# Shaping an antibody against the bacterial protein YhbY

YhbY is a small bacterial RNA-binding protein. The site addressed here includes a helical stretch carrying the acidic residues Asp31, Asp35, Glu38 and Glu39, alongside Pro32 and Leu42. Nearby, Ile21, Phe23 and Leu52 offer a hydrophobic patch, and His87, Pro88 and Glu89 sit in a loop.

Target sequence: MQLAGFQRKHLKGLAHGLKPIVFVGKEGLTDPVHDAVEEALLGHELIKVRFLDFKDQRKDLAEKLAKKSQSALVGMIGHLAILYRPHPEPEHRRVELPTKKDKKEKKKDK

The binder is an antibody Fv, made of the variable domains of a heavy chain (HC) and a light chain (LC).

Starting design: VH: DVKLQESGGGLVQPGGSLKLSCAASGFTLSSGGNSWVRQTPEKRLEWVAYINYSGDRTYYPDTVKGRFTISRDNAKNTLYLQMNSLKEDTAMYYCARMQYTYDYSTYDSVWGAGTTVTVSS VL: DIQMTQSPSSLSASLGGKVTITCKASQDIHELLAWYQHKPGKGPRLLIHYADNLQPGIPSRFSGSGSGRDYSFSISNLEPEDIATYYCLQNFDYRTFGGGTKLEIK

Predicted structure:
């Protein structure tokens, strides 16, 4: 999944206040971890994943999680990975992903 | 309205089998993970089965592993629990929208009212 | 398996009062802890998730706190409808409920 620079910045801003809800322990990317990521993305669309181990491998593991879940790796903050995937059904989407048009319209909203 | 409704409970002898059903309305079961949870006569709640959103992975605690099988029929929007070799399994059985990773969406708080299973000679 | 030790097993308190229930996990669960209310004839009702996040529609007299292994749940201004059994649930690794706390109001 590809994100424009302003979209990535927006998502990082929204993620700043989020707590991690998926944890990757020393056993790595197990089937329960993949299930947890999928369900977290379906419920939240934008999530933080916390690595409880793995120093130099964290980004590589986060990219593998993103690939398997068909999500975007928005960025890394230390031992946290930020993943984004909009809900497949538009009526269940909760995270607004700005477009160039949305950026102009949000200047003075409502 | 979002609703889960269990059925299929009853009286069964030790060593017997029973299949529970849980019909969902107002939402699609395959949009997330689903669980069976039981309340024992001692009022303890025990998670006993989980099936992921796609149905390709299932998980069980050791107390029921090998005896219980969770499944889902997406066309009928119905969750099942096949219980075999019944023993200390007397409980009220609930189905729940109870994903592997907890979140605070409306769908993660949906529980049925339960169906009673009694294992008695 | 992560074990959850919930205390006390039962409580009796006065209307308008306050009660506190605790859960201790056998290991760090990283605040992935929920509190449920259960009344006979109904399914459990989620009150609090992620240790301290109140579910929509739940009165603010319900609260949760804690971190690591140690978690607390409180009800203030007790009302008659609060008569129920309360359970904690960890969802860090599979699912484990606490033993429950039966609340009576006198």
């Amino acid at each position: 999944m590809q994100l424009a620079g302003f979209q990535r910045k927006h998502l990082k801003g929204l993620a700043h206040g989020l707590k991690p809800i998926v944890f990757v322990g020393k056993e790595g990317l197990t089937d329960p971890v993949h299930d947890a990521v999928e369900e977290a993305l379906l419920g939240h669309e934008l999530i933080k994943v916390r690595f409880l181990d793995f120093k130099d491998q964290r980004k590589d593991l986060a990219e593998k999680l993103a690939k398997k879940s068909q999500s975007a790796l928005v960025g890394m903050i230390g031992h946290l990975a930020i993943l984004y995937r909009p809900h497949p059904e538009p009526e269940h989407r909760r995270v607004e992903l700005p477009t160039k048009k949305d950026k102009k319209e949000k200047k003075k909203d409502k | 309205d979002v609703k889960l409704q269990e059925s299929g409970g009853g009286l069964v002898q030790p060593g017997g089998s029973l299949k529970l059903s849980c019909a969902a309305s107002g939402f699609t079961l395959s949009s997330g993970g689903n669980s069976w949870v039981r309340q024992t006569p001692e009022k303890r709640l025990e998670w006993v089965a989980y099936i992921n959103y796609s149905g390709d992975r299932t998980y069980y605690p050791d107390t029921v592993k090998g005896r219980f099988t969770i499944s889902r029929d997406n066309a009928k929007n119905t969750l099942y629990l096949q219980m075999n070799s019944l023993k200390e399994d007397t409980a009220m059985y609930y189905c729940a929208r109870m994903q592997y990773t907890y979140d605070y969406s409306t769908y993660d708080s949906v529980w049925g009212a339960g169906t009673t299973v009694t294992v008695s000679s | 398996d992560i074990q959850m030790t919930q205390s006390p097993s039962s409580l009796s308190a006065s209307l308008g009062g306050k009660v506190t229930i605790t859960c201790k996990a056998s290991q760090d669960i990283h605040e992935l802890l929920a509190w449920y209310q259960h009344k006979p004839g109904k399914g459990p009702r989620l009150l609090i998730h992620y240790a301290d996040n109140l579910q929509p529609g739940i009165p603010s007299r319900f609260s949760g706190s804690g971190s690591g292994r140690d978690y607390s749940f409180s009800i203030s201004n007790l009302e008659p409808e609060d008569i129920a059994t309360y359970y904690c649930l960890q969802n860090f690794d599979y699912r484990t409920f606490g033993g429950g706390t039966k609340l009576e109001i006198k």

Numbering runs sequentially along each chain rather than following an antibody scheme, and residues without an HC or LC label belong to the target. All structures and binding outcomes here are computed, not measured.

At the start, the second and third HC binding loops, CDR-H2 and CDR-H3, lie along the acidic helix, while the LC covers the hydrophobic patch. Each trial mutates the best design so far, called the baseline, and is compared with it.

## Trial 1: HC p.Gly33Thr / LC p.Asp93Leu

This pair comes out ahead in the prediction and becomes the baseline. In CDR-H1, HC Gly33 only grazes Glu39, whereas threonine has a side chain to rest against it. In CDR-L3, LC Asp93 has no stable partner, while leucine settles against Pro32.

Exchanging a negative charge for a hydrophobic group plausibly suits this acidic neighborhood. However, the pose also shifts: HC Tyr53 reaches Pro88, and HC Asn52 and HC Tyr59 lose their hydrogen bonds to Asp35. Neither mutation can take the credit alone.

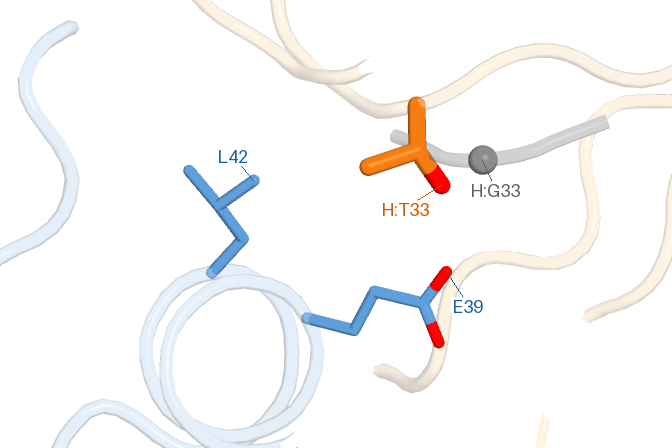
HC p.Gly33Thr near target Glu39 and Leu42, with the old side chain in gray, the new one in orange and target residues in blue. In every panel, a dashed line is a polar contact in that particular model; some don't hold up in repeat predictions, and the text doesn't count them.

## Trial 2: HC p.Thr33Ile / HC p.Tyr53Asp

The prediction puts this variant far behind. Isoleucine at HC 33 still leans on Glu39, though it lacks threonine's hydroxyl. In CDR-H2, the ring of HC Tyr53 spans Glu38, Leu42 and Pro88, but the shorter aspartate retains only Leu42.

Losing that broad surface while placing a carboxylate near Glu38 is a likely cost, although the isoleucine may contribute too. The baseline stays.

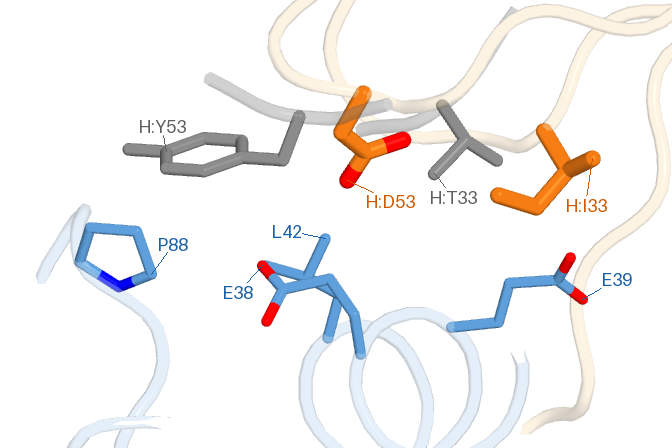
HC p.Tyr53Asp / HC p.Thr33Ile with target Glu38, Glu39, Leu42 and Pro88.

## Trial 3: HC p.Gly32Asp / LC p.Tyr50Ser

These mutations come out behind in the prediction and are dropped. HC position 32 merely brushes Leu42 with either residue. The visible change is in CDR-L2, where LC Tyr50 lies across Lys19, Pro20 and Ile21 and hydrogen-bonds to the Pro20 backbone. Serine keeps a hydroxyl but appears too short to deliver it, and it makes no lasting contact.

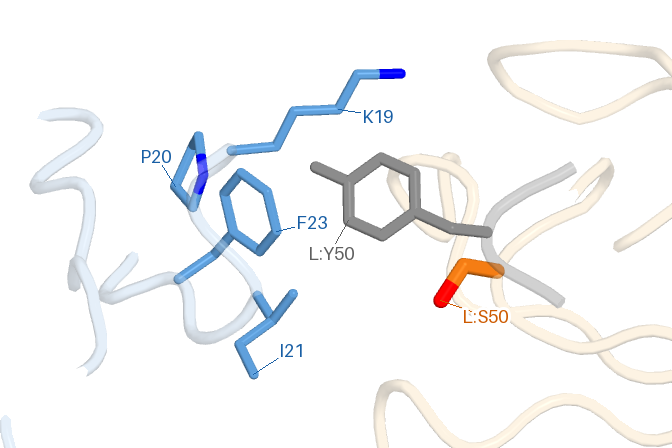
LC p.Tyr50Ser with target Lys19, Pro20, Ile21 and Phe23.

## Trial 4: HC p.Thr101His / LC p.Leu93Arg

Here the variant comes out ahead in the prediction, and both mutations are carried forward. HC position 101, in CDR-H3, remains on the fringe, with histidine skimming Gly43, His44 and Arg94. LC Arg93 preserves leucine's contact with Pro32 and adds a salt bridge to Glu27 and a hydrogen bond to the Phe23 backbone.

Arginine can pack with its long stem while its charged tip reaches polar partners. That makes it the likelier source of the gain, though this trial does not separate the mutations.

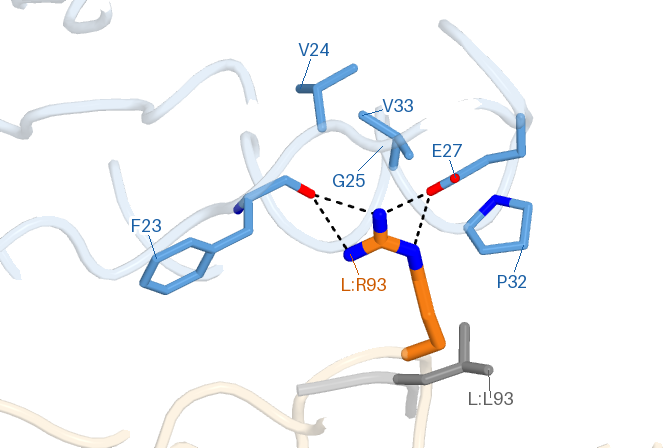
LC p.Leu93Arg with target Phe23, Glu27 and Pro32 among the surrounding residues.

## Trial 5: HC p.Tyr50Val / HC p.Asn52Arg

This CDR-H2 pair lands far behind in the prediction and is discarded. HC Tyr50 rests on Asp35 in the current baseline, and valine loses hold of the target. At HC 52, arginine replaces a marginal contact with Asp35 by packing and a salt bridge with Glu38.

Meanwhile, HC Arg57 and LC Tyr94 stop packing against Asp35. The new charge pair apparently cannot make up for the looser fit around that residue.

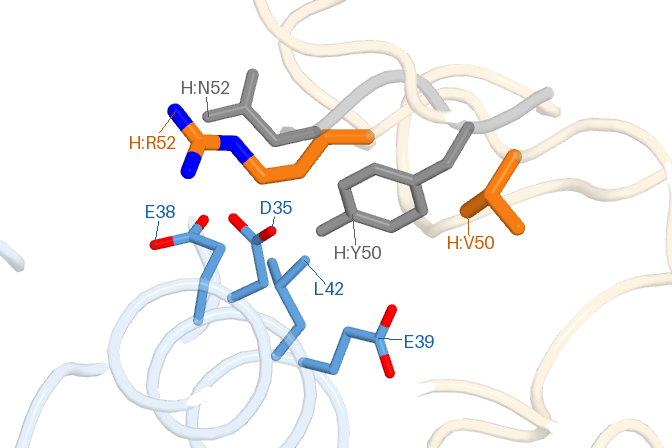
HC p.Asn52Arg / HC p.Tyr50Val with target Asp35, Glu38, Glu39 and Leu42.

## Trial 6: HC p.Tyr107Gln / LC p.His30Met

The result is about level in the prediction, so the baseline is kept. HC Tyr107 has no regular partner, and glutamine only just reaches Arg94. In CDR-L1, methionine covers Phe23 and Leu52 as LC His30 does. This suggests that the spot accepts either a ring or a flexible nonpolar chain.

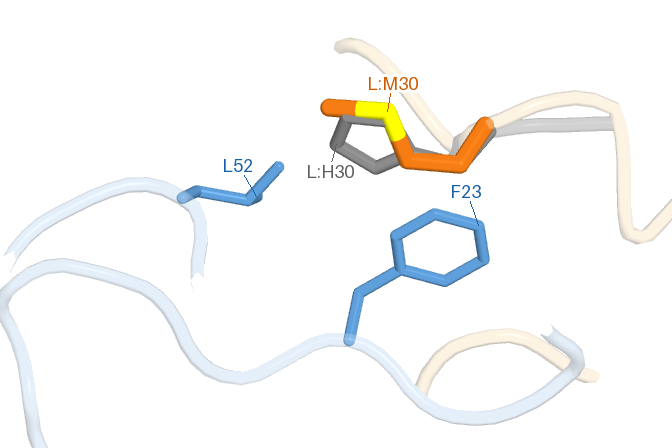
LC p.His30Met with target Phe23 and Leu52.

## Trial 7: LC p.Arg93Gly

On its own, this mutation comes out far behind in the prediction. Glycine gives up the Glu27 salt bridge, the hydrogen bond to the Phe23 backbone and the packing on Pro32. It may also make CDR-L3 more flexible.

With nothing else mutated, this is direct evidence that the position matters to predicted binding, though it does not reveal which interaction matters most. LC Arg93 stays.

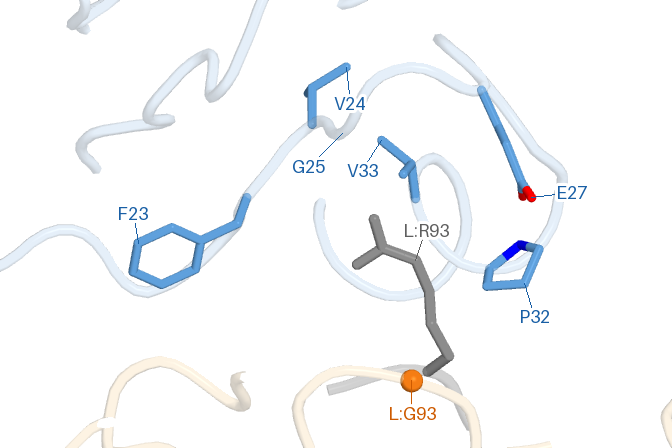
LC p.Arg93Gly with target Phe23, Glu27 and Pro32 and their neighbors.

## Trial 8: HC p.Tyr102Gly

The glycine variant moves ahead in the prediction and takes over as the baseline. HC Tyr102 packs against His44, while glycine manages only a glancing contact with Arg94. The gains appear elsewhere: HC Thr33 and HC Tyr50 form hydrogen bonds to Glu39, and HC Met98 packs against it.

Removing the bulky ring may let CDR-H3 relax so that the HC closes around Glu39. A residue that touches the target can still hold its neighbors away from a better fit.

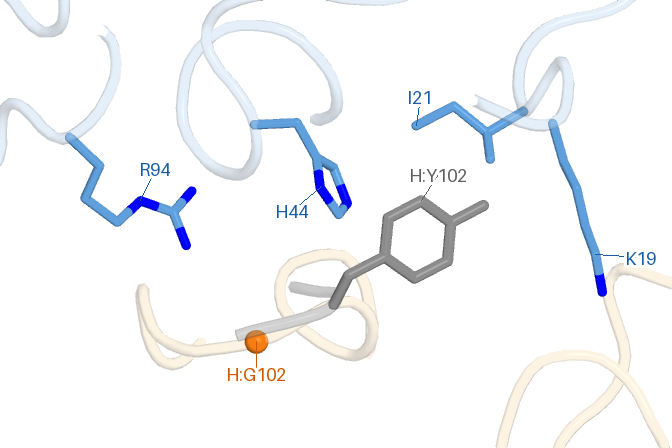
HC p.Tyr102Gly with target Lys19, Ile21, His44 and Arg94.

## Trial 9: HC p.His101Glu / HC p.Thr106His

Neither ahead nor behind to any clear degree in the prediction, this pair is not adopted. HC His101 now has no consistent contact, and glutamate only brushes His92. HC Thr106 sits against Glu39 and Ala40, whereas histidine keeps just Ala40.

The HC Gly102 backbone also gains a hydrogen bond to Arg94. Small gains and losses may cancel, or these CDR-H3 positions may simply be tolerant.

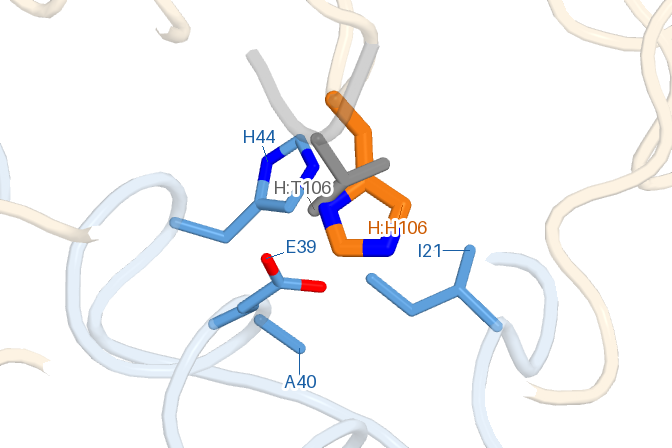
HC p.Thr106His with target Ile21, Glu39, Ala40 and His44.

## Trial 10: HC p.Arg57Lys / HC p.Asp103Asn

In the prediction, these substitutions fall far behind, leaving the baseline unchanged. Lysine at HC 57 keeps arginine's salt bridge to Asp35 but not its packing. HC position 103 goes from no stable contact to a backbone hydrogen bond with His44.

Further away, HC Thr33 and HC Tyr50 both lose their hydrogen bonds to Glu39. Although each swap is chemically modest, one or both seem to disturb the arrangement around that glutamate.

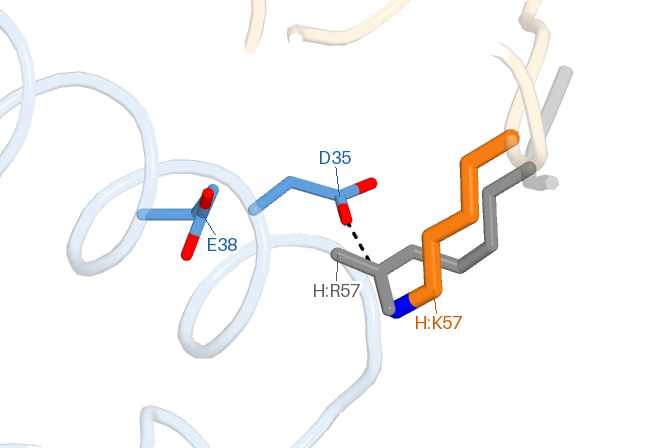
HC p.Arg57Lys with target Asp35 and Glu38.

## Trial 11: LC p.Arg95Lys

Lysine comes out behind arginine in the prediction and is not retained. Both residues form a salt bridge from CDR-L3 to Glu39, and the variant even gains contacts with Glu89 through HC Thr28 and HC Ser31.

The contacts therefore do not explain the result. One possibility is that arginine's flat guanidinium group meets the carboxylate with better geometry than lysine's amine.

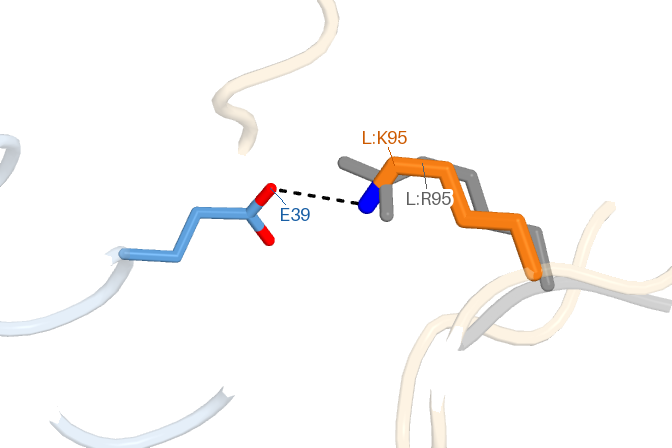
LC p.Arg95Lys with target Glu39.

## Trial 12: HC p.Tyr53Phe / LC p.Tyr94Gly

Together these come out far behind in the prediction and are set aside. Phenylalanine at HC 53 stays on Leu42 but exchanges Pro88 for Glu38. LC Tyr94 packs on Pro32 and Asp35 and hydrogen-bonds to the latter, and glycine supplies none of this.

HC Asn52 and HC Tyr59 pick up hydrogen bonds to Asp35, but LC Arg93 leaves Pro32 and the HC Ser31 backbone loses its bond to His87. Removing the LC ring looks like the larger disruption, though neither mutation is tested alone.

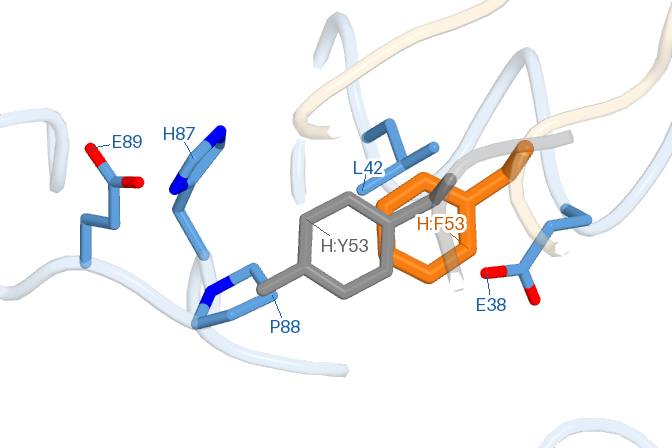
HC p.Tyr53Phe with target Glu38, Leu42, His87, Pro88 and Glu89.

## Trial 13: HC p.Tyr50Thr

Threonine leaves the design far behind in the prediction, so tyrosine remains. In this baseline, HC Tyr50 both packs against Glu39 and donates a hydrogen bond to it. Threonine makes no persistent contact, the pose shifts, and HC Thr33 and HC Met98 also stop packing on Glu39.

New contacts with Asp31 and Asp35 do not compensate. Together with the valine in trial 5, this suggests that the position needs tyrosine's reach and bulk, and that a hydroxyl on a short side chain is not enough.

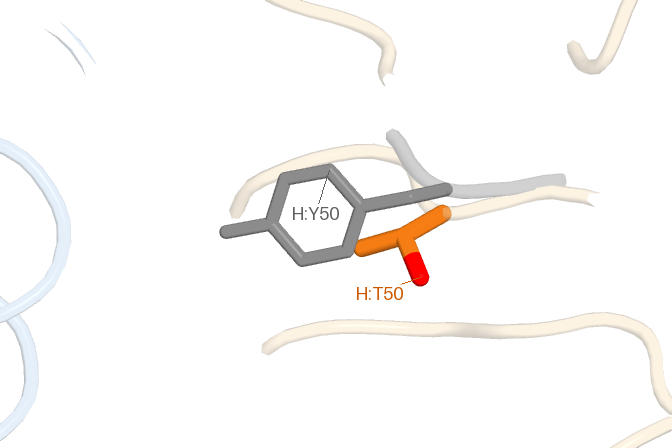
HC p.Tyr50Thr, with the old binder laid onto the new pose and no target residue close enough to be drawn.

## Trial 14: HC p.Tyr100Arg / LC p.Leu32Phe

The prediction places this combination far behind, and it is not kept. HC Tyr100 lies on Leu42 and Gly43, which arginine abandons for a salt bridge with Glu39. Phenylalanine at LC 32 touches Ile21 and Phe23, as leucine does.

HC Tyr50 and HC Met98 lose their contacts with Glu39. The incoming arginine may be competing for a glutamate that is already well surrounded, although the larger LC side chain could also play a part.

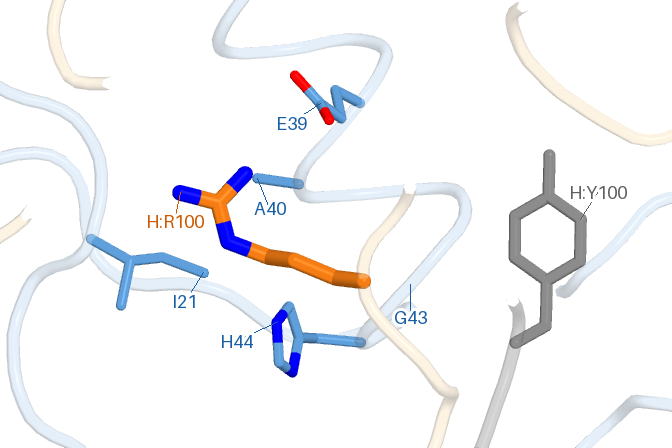
HC p.Tyr100Arg with target Ile21, Glu39, Ala40, Gly43 and His44, the old binder laid onto the new pose.

## Trial 15: HC p.Met98Glu / LC p.Arg93Gly

This variant comes out far behind in the prediction, and the baseline stands. No reliable binding arrangement emerges, so its contacts cannot be read. In the baseline, HC Met98 packs against Glu39, where another glutamate could be repelled, and LC Arg93 engages Phe23, Glu27 and Pro32.

Because the glycine was already very costly in trial 7, the effect of the glutamate itself remains unknown.

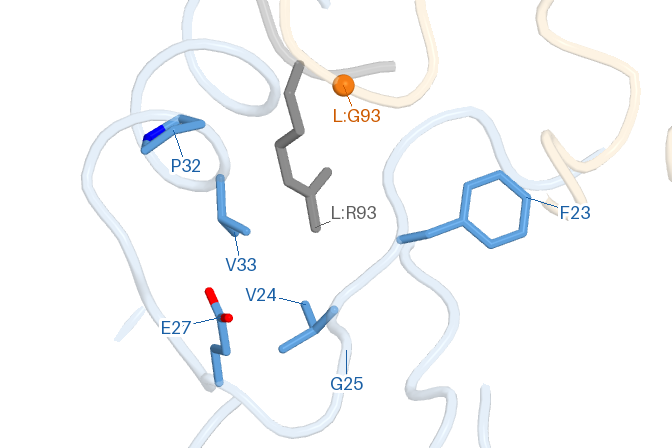
LC p.Arg93Gly with target Phe23, Glu27 and Pro32 among the nearby residues.

## The overall best design

The design from trial 8 is the best overall. It comes out far ahead of the start in the prediction, with a confidently modelled interface, and carries HC p.Gly33Thr / HC p.Thr101His / HC p.Tyr102Gly / LC p.Asp93Arg.

Final design: VH: DVKLQESGGGLVQPGGSLKLSCAASGFTLSSGTNSWVRQTPEKRLEWVAYINYSGDRTYYPDTVKGRFTISRDNAKNTLYLQMNSLKEDTAMYYCARMQYHGDYSTYDSVWGAGTTVTVSS VL: DIQMTQSPSSLSASLGGKVTITCKASQDIHELLAWYQHKPGKGPRLLIHYADNLQPGIPSRFSGSGSGRDYSFSISNLEPEDIATYYCLQNFRYRTFGGGTKLEIK

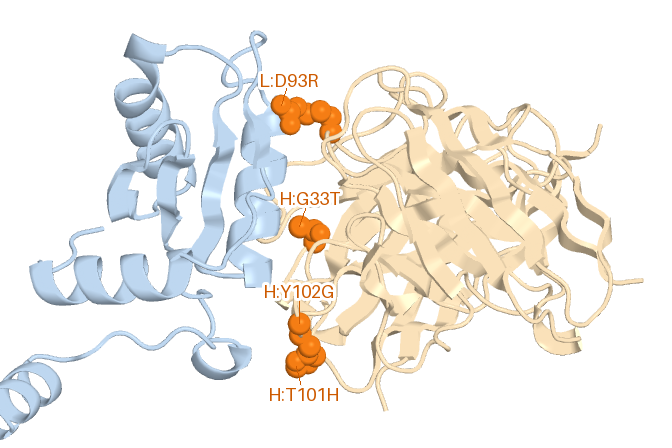
The final complex, with the target in pale blue, the binder in pale orange and side chains that differ from the start as orange spheres.

## What YhbY wants from a binder

The predictions favor a close fit around Glu39: hydrogen bonds from HC Thr33 and the long aromatic HC Tyr50, packing from HC Met98, and a salt bridge from LC Arg95. Glycine at HC 102 appears to help this arrangement form. The best design also uses arginine at LC 93 to reach Glu27 and the Phe23 backbone, and it holds Asp35 with HC Arg57 and LC Tyr94.

Around these polar contacts, the predictions favor rings and nonpolar surfaces. HC Tyr53 and HC Tyr100 cover Leu42, while LC His30, LC Leu32, LC Tyr50 and LC Phe92 cover the patch around Ile21 and Phe23. LC 30 and HC 101, 106 and 107 seem more forgiving.

The clearest things to avoid are short side chains at HC 50, glycine at LC 93 and lysine at LC 95. Paired mutations also argue, less firmly, against shrinking the tyrosines at HC 53, LC 50 and LC 94, or placing acids beside the acidic helix. Even on this negative surface, the predictions favor added positive charge only where the surrounding packing survives.